# Shaping a minibinder for nicotinamide-nucleotide adenylyltransferase

The target was nicotinamide-nucleotide adenylyltransferase, an enzyme of NAD biosynthesis. Its binding site combined loops rich in arginine and lysine with helices bearing aromatic and aliphatic side chains.

Target sequence: MIALFIGRFQPFHKGHLEVVKRFSGEFDKIIIGIGSSQYSNTRENPFTADERKEMIERSLRGEGIDNFEIYFIPDIHDYSRWVEHVRSIVPRFDVVLARNPITLKLFKEKGFKVIRVPLFHGKNCKGRLIRKAMVSGGDWKSFLPKEVVRVIEEVKGVDRLRKLYME

Starting binder, 79 residues: QSEYDEELNRFLKEFAKYFYDGDYRKAMRAFFKFMAAVYGDPDFADYYEAEVENSSDDELEEFFDEYFDDDEIFFYPDQ

Backbone model:
Amino acid sequence: MIALFIGRFQPFHKGHLEVVKRFSGEFDKIIIGIGSSQYSNTRENPFTADERKEMIERSLRGEGIDNFEIYFIPDIHDYSRWVEHVRSIVPRFDVVLARNPITLKLFKEKGFKVIRVPLFHGKNCKGRLIRKAMVSGGDWKSFLPKEVVRVIEEVKGVDRLRKLYME
Amino acid sequence: QSEYDEELNRFLKEFAKYFYDGDYRKAMRAFFKFMAAVYGDPDFADYYEAEVENSSDDELEEFFDEYFDDDEIFFYPDQ
């Protein structure tokens, strides 16, 4: 059985990591789809798809997790064709791991099995709030795997995001 | 079917726009219109309108933080 886990991962945080850790043993492989892959250097999408992939790969390898593949899924402007778009990019999968009612409904409507994942690490471990903390100088590191913090520091991600909020 | 596709796209584009703008009240209304289209029940959004109108901005944000993840809001106009 192969699972699909799609997110923007802006950035990859401890909640995302916990999903992969909890489900990696239940599936032969977890396909990780990096959504909105064409966007970078914006307030909502500060990191490139390649930077997000690096965050994920280093974090999963650091946990000893090797049964994953990563694919880039650019946005399209037609949600009615979005599931077909995903299927045209990623290999075959059997189950979708997701949180949002919209994601779950779109895949379920097309006949896929879905599992709604819990909020691991609480309501504050979310990309929007982590990005706000990076801008304000708040506590953003505690929500991120150590390898994600390292990648953000390597690419000067905090400075990048702060400049975007000054524009 | 093509009318359904148009409604689906319209409501999800509205949802994404308002969510990214931080207008959670309008995002919630767009979400319930999406649900109405999916269930084929044109009155669906009306059933929840009183709850949407009577909720505070903080309550609406807490609802989105509980049930949604901004990480899965992919639809944005290609401009």
């Amino acid at each position: 059985m192969i699972a699909l886990f799609i997110g923007r991962f802006q950035p990859f945080h401890k909640g995302h990591l916990e999903v992969v850790k909890r489900f990696s043993g239940e599936f032969d492989k977890i396909i990780i789809g990096i959504g909105s892959s064409q966007y970078s250097n914006t307030r909502e999408n500060p990191f490139t798809a390649d930077e997000r992939k690096e965050m994920i790969e280093r974090s999963l390898r650091g946990e000893g997790i090797d049964n994953f593949e990563i694919y880039f899924i650019p946005d399209i402007h037609d949600y009615s064709r979005w599931v077909e778009h995903v299927r045209s990019i990623v290999p075959r999968f059997d189950v979708v791991l997701a949180r949002n009612p919209i994601t779950l409904k779109l895949f379920k409507e097309k006949g896929f099995k879905v599992i709604r994942v819990p909020l691991f690490h609480g309501k504050n471990c979310k990309g929007r709030l982590i990005r706000k903390a990076m801008v304000s100088g708040g506590d953003w590191k505690s929500f991120l795997p150590k390898e994600v913090v390292r990648v953000i520091e390597e690419v000067k991600g905090v400075d990048r995001l702060r400049k975007l909020y000054m524009e | 079917q093509s009318e359904y596709d148009e409604e689906l796209n319209r409501f999800l584009k509205e949802f994404a726009k308002y969510f990214y703008d931080g207008d959670y009240r309008k995002a919630m209304r767009a979400f319930f219109k999406f649900m109405a289209a999916v269930y084929g029940d044109p009155d669906f959004a009306d059933y929840y309108e009183a709850e949407v109108e009577n909720s505070s901005d903080d309550e609406l944000e807490e609802f989105f933080d509980e049930y949604f993840d901004d990480d899965e809001i992919f639809f944005y106009p290609d401009q």

The binder's first two helices lay against the target around Y79, S80 and I102, while its acidic C-terminal loop ran past target R8, N100 and R128. Each mutant was made from the baseline, meaning the best design up to that point, and compared with it. All structures and effects came from computation, not from experiment.

## 1. Position 68

Changing F to E at position 68 made predicted binding much weaker. The phenylalanine had rested on target N100, P101 and I102. The glutamate instead paired with target R8 and R131, and the binder shifted. New salt bridges apparently could not replace a ring seated on a largely nonpolar patch.

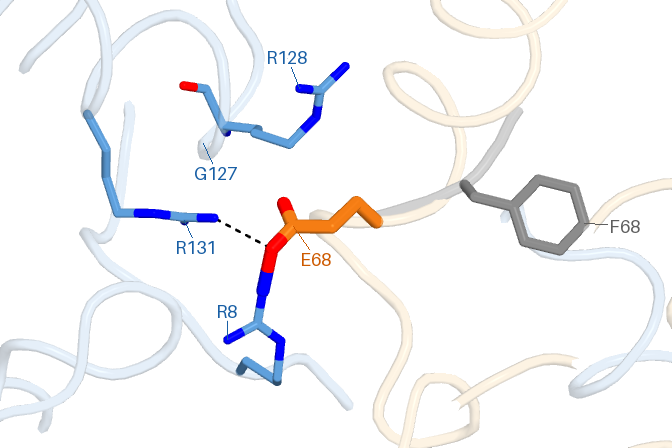
F to E at position 68, with the old binder overlaid on the new pose, the old side chain gray, the new one orange, and target R8, R128 and R131 blue. In every panel, a dashed line is a polar contact in that particular model; the description keeps to bonds found in a majority of the models.

## 2. Positions 13 and 73

K to H at position 13 with I to T at position 73 left predicted binding about the same. Both old residues had only grazed the target. The histidine now touched target Y79 and the threonine's backbone bonded to target R8, but nearby backbone hydrogen bonds were lost, perhaps cancelling the gains. Neither change was kept.

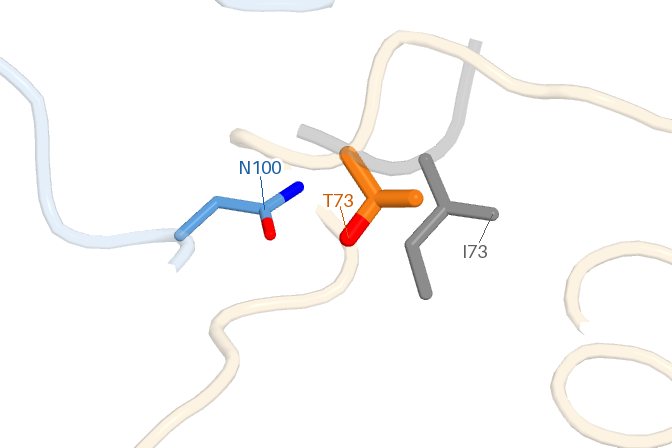
I to T at position 73, near target N100.

## 3. Positions 8, 15, 68 and 76

L to K at position 8, F to L at 15, F to R at 68 and Y to N at 76 came out far behind in the prediction. The mutant could not be placed reliably. The original residues at 8, 15 and 68 had lain against target S80 or the I102 patch, so lost hydrophobic packing was a plausible cause.

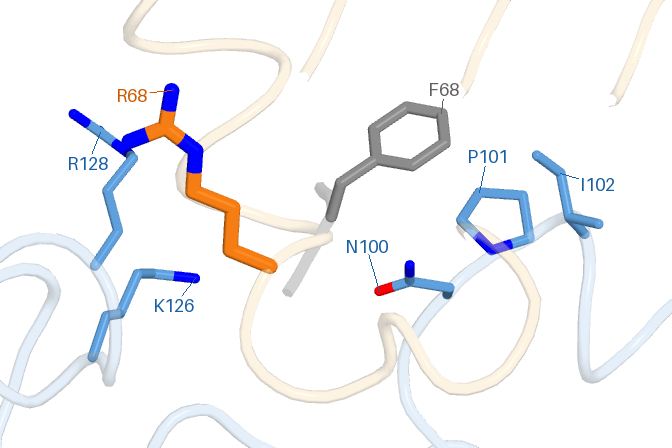
F to R at position 68, overlaid on the earlier pose beside target N100, P101 and I102.

## 4. Positions 9 and 78

N to I at position 9 with D to S at position 78 was expected to reduce affinity sharply. No dependable pose emerged. Binder N9 had hydrogen-bonded to target D78 and the backbone of target Y79, which an isoleucine side chain cannot do. The binder's own D78 had no stable contact, making position 9 the likelier cause.

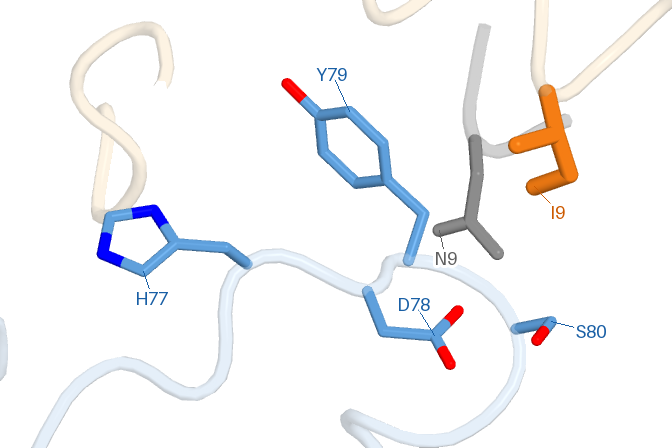
N to I at position 9, beside target D78, Y79 and S80.

## 5. Positions 9, 15, 34 and 78

N to E at position 9, F to Q at 15, F to I at 34 and D to E at 78 gave a mutant far inferior by the score. Its placement was uncertain. It gave up both the asparagine's amide and two rings that had covered target I102, and either loss could have mattered.

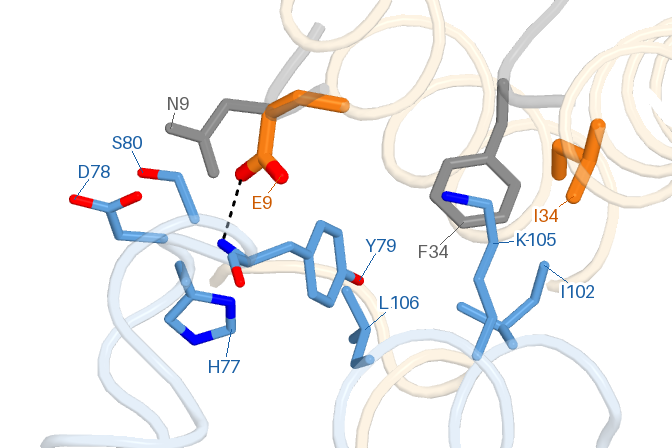
N to E at position 9 and F to I at 34, with target D78, Y79, I102 and K105.

## 6. Position 19

F to S at position 19 was predicted to strengthen binding, and the mutant became the baseline. Neither residue made lasting contact with the target. Elsewhere, binder D5 moved from target S80 to Y79, which binder F34 also reached. The benefit was presumably indirect, perhaps from a resettling of the first helix.

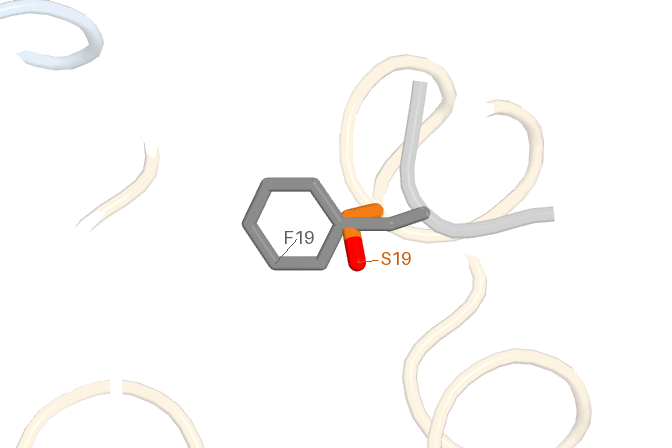
F to S at position 19, with no target residue near enough to show.

## 7. Position 39

Y to L at position 39 came out level in the prediction and was not retained. The tyrosine had leaned on target K105, which the leucine scarcely reached, suggesting that this contact contributed little.

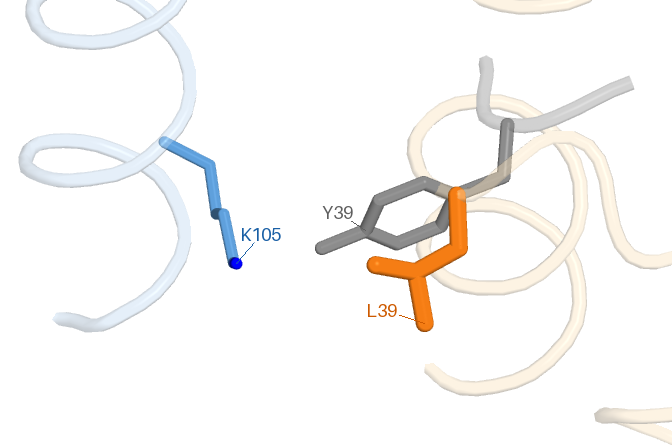
Y to L at position 39, beside target K105.

## 8. Positions 4, 35, 66 and 79

Predicted binding was essentially unchanged by Y to Q at position 4, M to L at 35, E to G at 66 and Q to N at 79, so the baseline stood. Position 35 lost target K105, and position 79 lost target Y39 and T42. Glycine preserved the hydrogen bond from position 66 to target R99, since that bond used the binder's backbone.

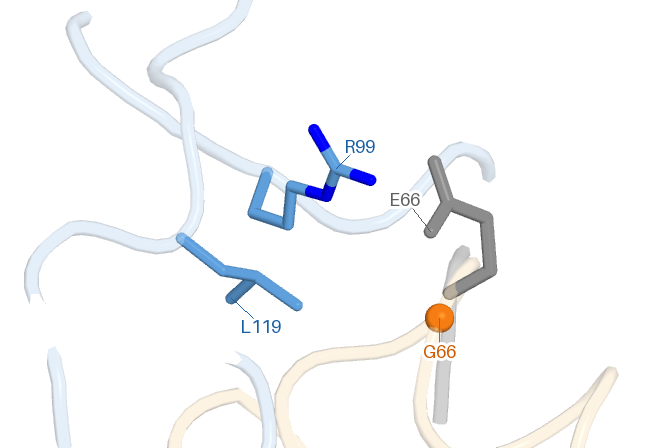
E to G at position 66, near target R99 and L119.

## 9. Positions 31 and 74

F to Q at position 31 with F to M at position 74 was predicted to weaken binding greatly. The glutamine kept target I102 but lost P101, while the methionine kept target I6, G35 and W82 but lost G7 and R8. Thinner packing probably hurt, although the two effects could not be separated.

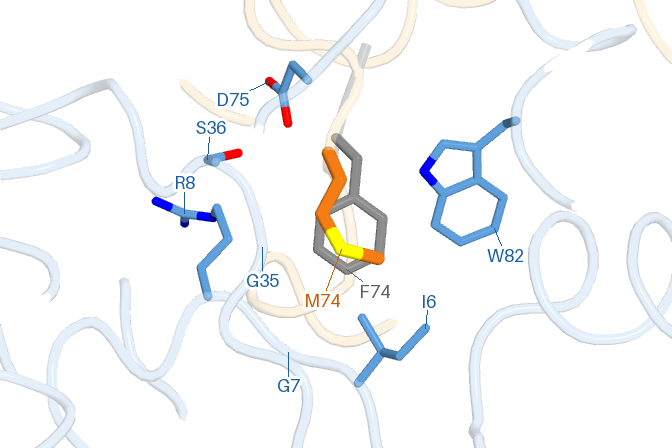
F to M at position 74, among target I6, G7, R8, G35 and W82.

## 10. Position 9

N to Y at position 9 came out far behind in the prediction. The ring lay against target Y79 and S80, but the asparagine's hydrogen bonds to target D78 and Y79 disappeared and the binder moved. This single change supported what mutants 4 and 5 had suggested: a compact amide, able to donate and accept hydrogen bonds, suited this spot.

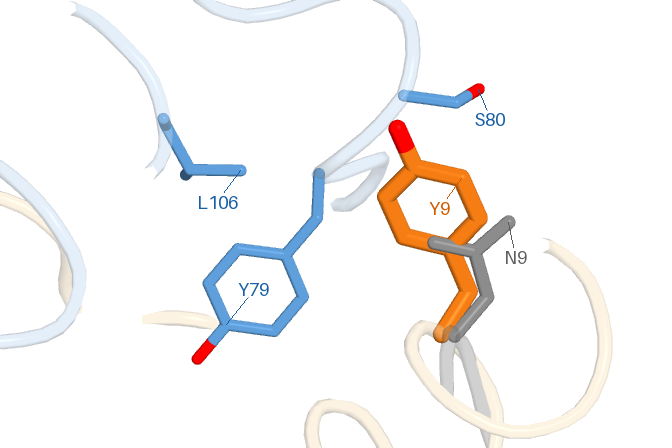
N to Y at position 9, with the old binder overlaid on the new pose near target Y79 and S80.

## 11. Positions 9, 71, 74 and 79

N to A at position 9, D to I at 71, F to V at 74 and Q to L at 79 were together expected to reduce affinity severely. No trustworthy pose resulted. Besides N9, the binder lost D71, which had hydrogen-bonded to target H16 and the backbone of target R8 and F9. Such a polar niche probably suited isoleucine poorly, though blame could not be assigned to one change.

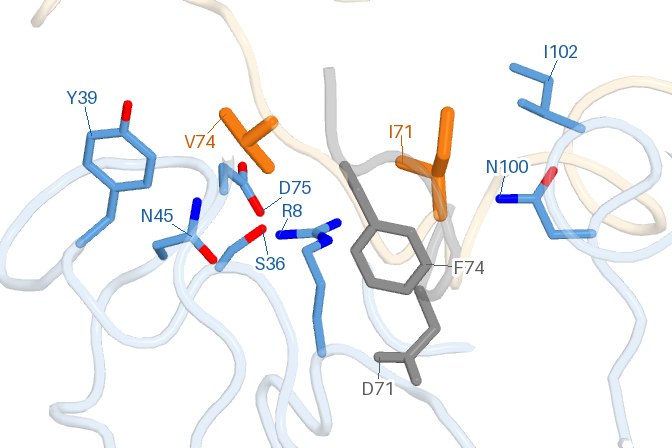
F to V at position 74 and D to I at 71, with target R8, S36, D75 and N100.

## 12. Positions 34 and 70

F to Y at position 34 with D to E at position 70 was superior by the score, and both changes were carried forward. The ring at 34 moved from target Y79 and I102 to K105. The longer acid at 70 kept the same contacts, including salt bridges to target R8 and R131, while binder Y76 gained target Y39 and T42. The contacts did not reveal which change helped.

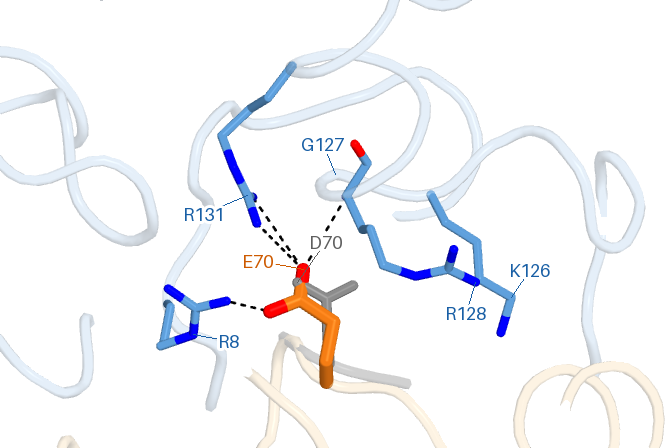
D to E at position 70, among target R8, R128 and R131.

## 13. Positions 5 and 72

Predicted binding was far weaker after D to Y at position 5 and E to D at position 72. Position 5 still touched target S80. Binder E72, however, had hydrogen-bonded to target T103 and the backbone of target R99 and N100, whereas aspartate merely rested against N100. The acid, now one methylene shorter, probably could not reach its partners.

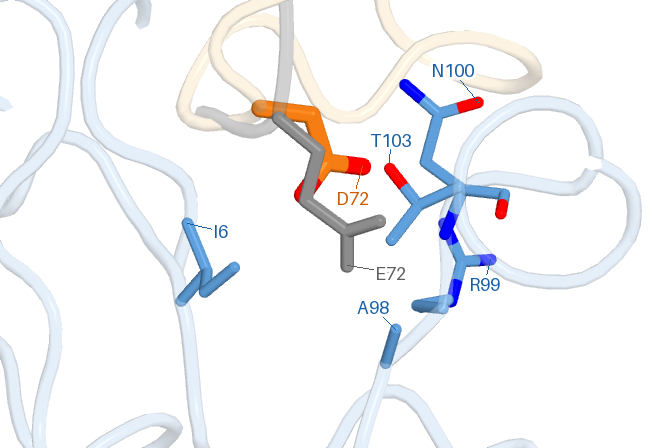
E to D at position 72, beside target A98, R99, N100 and T103.

## 14. Positions 34, 67, 73 and 76

Y to F at position 34, Y to N at 67, I to T at 73 and Y to K at 76 proved far inferior by the score. Position 34 traded target K105 for I102 and L106, and positions 67 and 73 gained packing. Binder Y76 had engaged target Y39, T42, E44 and D75, but lysine retained only Y39. Losing that network may have outweighed the gains.

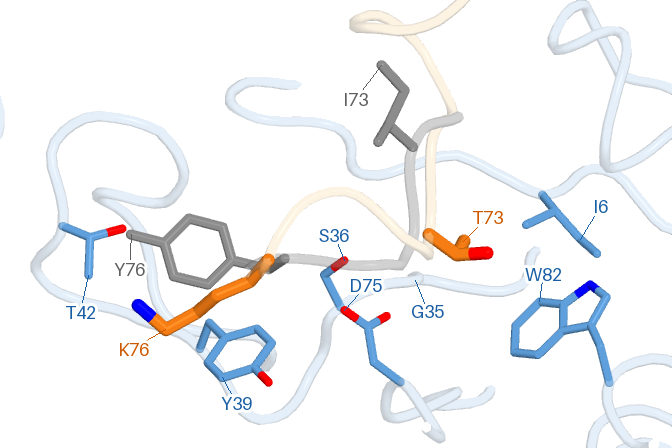
Y to K at position 76 and I to T at 73, with target G35, Y39, T42 and W82.

## 15. Positions 21, 22, 67 and 74

D to E at position 21, G to E at 22, Y to Q at 67 and F to V at 74 were expected to enhance affinity, and all entered the baseline. Position 21 still had no stable contact, but binder E22 formed salt bridges to target R128 and K132, where glycine had offered none. The glutamine added a hydrogen bond to target R116. The valine packed less widely than phenylalanine, yet kept target W82 and bonded through its backbone to target Y79. The new charge pairing was a plausible contributor, though never tested alone.

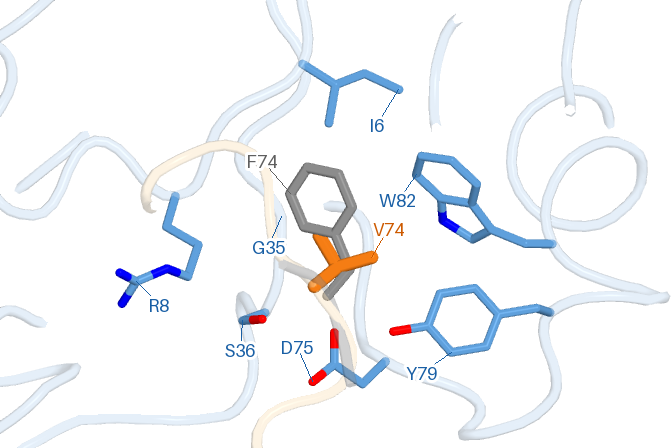
F to V at position 74, near target I6, Y79 and W82.

## 16. Positions 16 and 73

A to N at position 16 with I to D at position 73 came out behind in the prediction. Before and after, position 16 only brushed target Y79, and position 73 target R8 and N100. Binder F68 and D69 lost contacts with target N100, suggesting a disturbed loop.

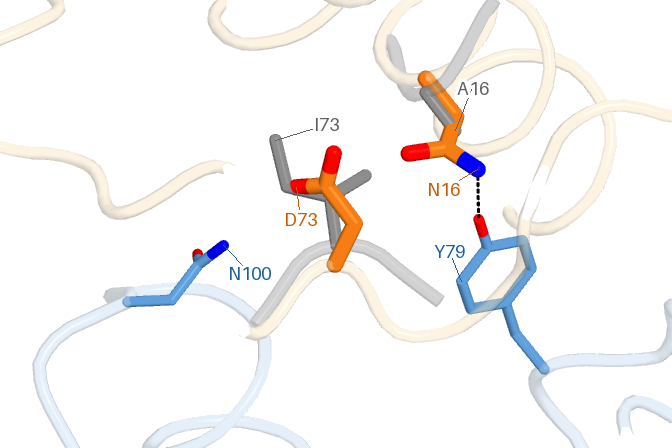
I to D at position 73 and A to N at 16, with target Y79 and N100.

## 17. Positions 31, 38, 65 and 70

F to H at position 31, V to L at 38, D to R at 65 and E to D at 70 were predicted to weaken binding drastically. The complex could not be modelled with confidence. Binder D65 had paired with target R128, which arginine would likely repel, and histidine may have been too polar for target P101 and I102.

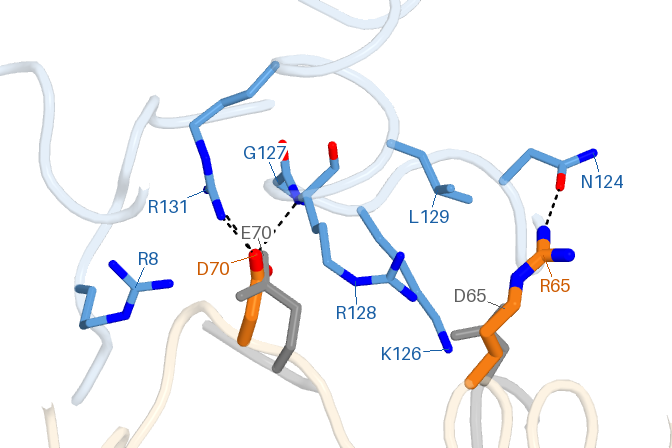
E to D at position 70 and D to R at 65, with target R8, K126, R128 and R131.

## 18. Position 73

On its own, I to D at position 73 made predicted binding much weaker. Neither residue made more than glancing contact, but binder F68 and D69 again lost contacts with target N100. Another charge may have distorted an already acidic loop. The contacts did not explain why mutant 16 suffered less.

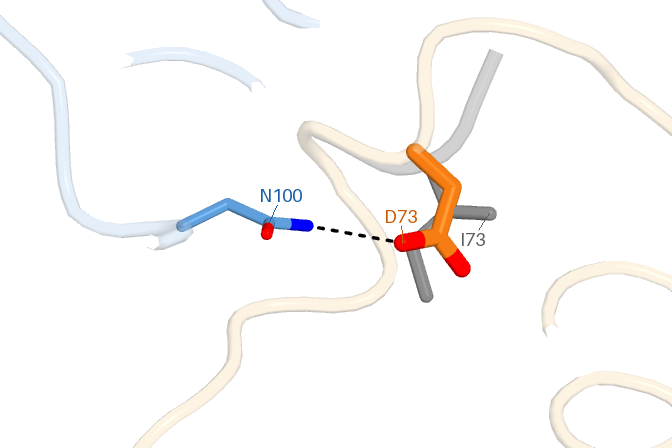
I to D at position 73, near target N100.

## What the target wanted from a binder

Mutant 15 was the best design overall, with predicted binding far stronger than at the start. It carried S19, E21, E22, Y34, Q67, E70 and V74.

Final binder: QSEYDEELNRFLKEFAKYSYEEDYRKAMRAFFKYMAAVYGDPDFADYYEAEVENSSDDELEEFFDEQFDEDEIVFYPDQ

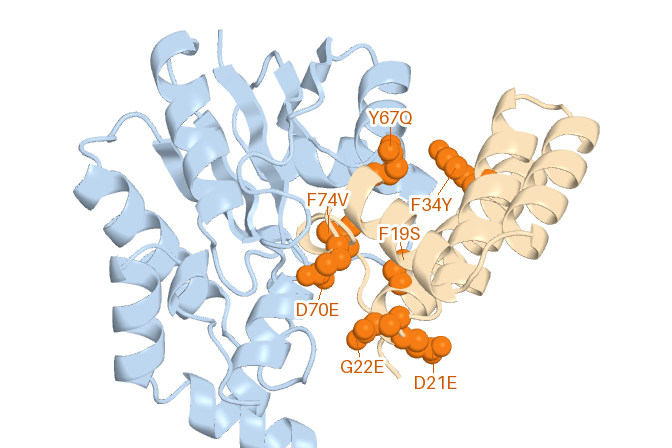
The final complex, with the target pale blue, the binder pale orange and the changed side chains as orange spheres.

The predictions favored acids facing the target's basic residues: binder E22, E61 and D65 around target R128, and binder E70 between target R8 and R131. They also favored polar side chains of the right reach, with binder N9 at target D78 and Y79, binder D71 at target R8 and H16, and binder E72 at the backbone of target R99 and N100. Binder F15, F31 and F68 supplied rings for the target's P101 and I102 patch, while binder F75 covered target D75 through Y79 and binder Y76 met target Y39 and E44. Position 74 could accommodate valine, at least alongside the other changes in mutant 15.

The clearest things to avoid, each predicted from a single change, were tyrosine at binder position 9 and an acid at 68 or 73. Combined changes argued more tentatively against a polar residue at 31, a positive charge at 65 or 76, a nonpolar residue at 71 and a shorter acid at 72. Even on this basic site, the predictions favored added negative charge only where it found a partner without displacing the packing already in place.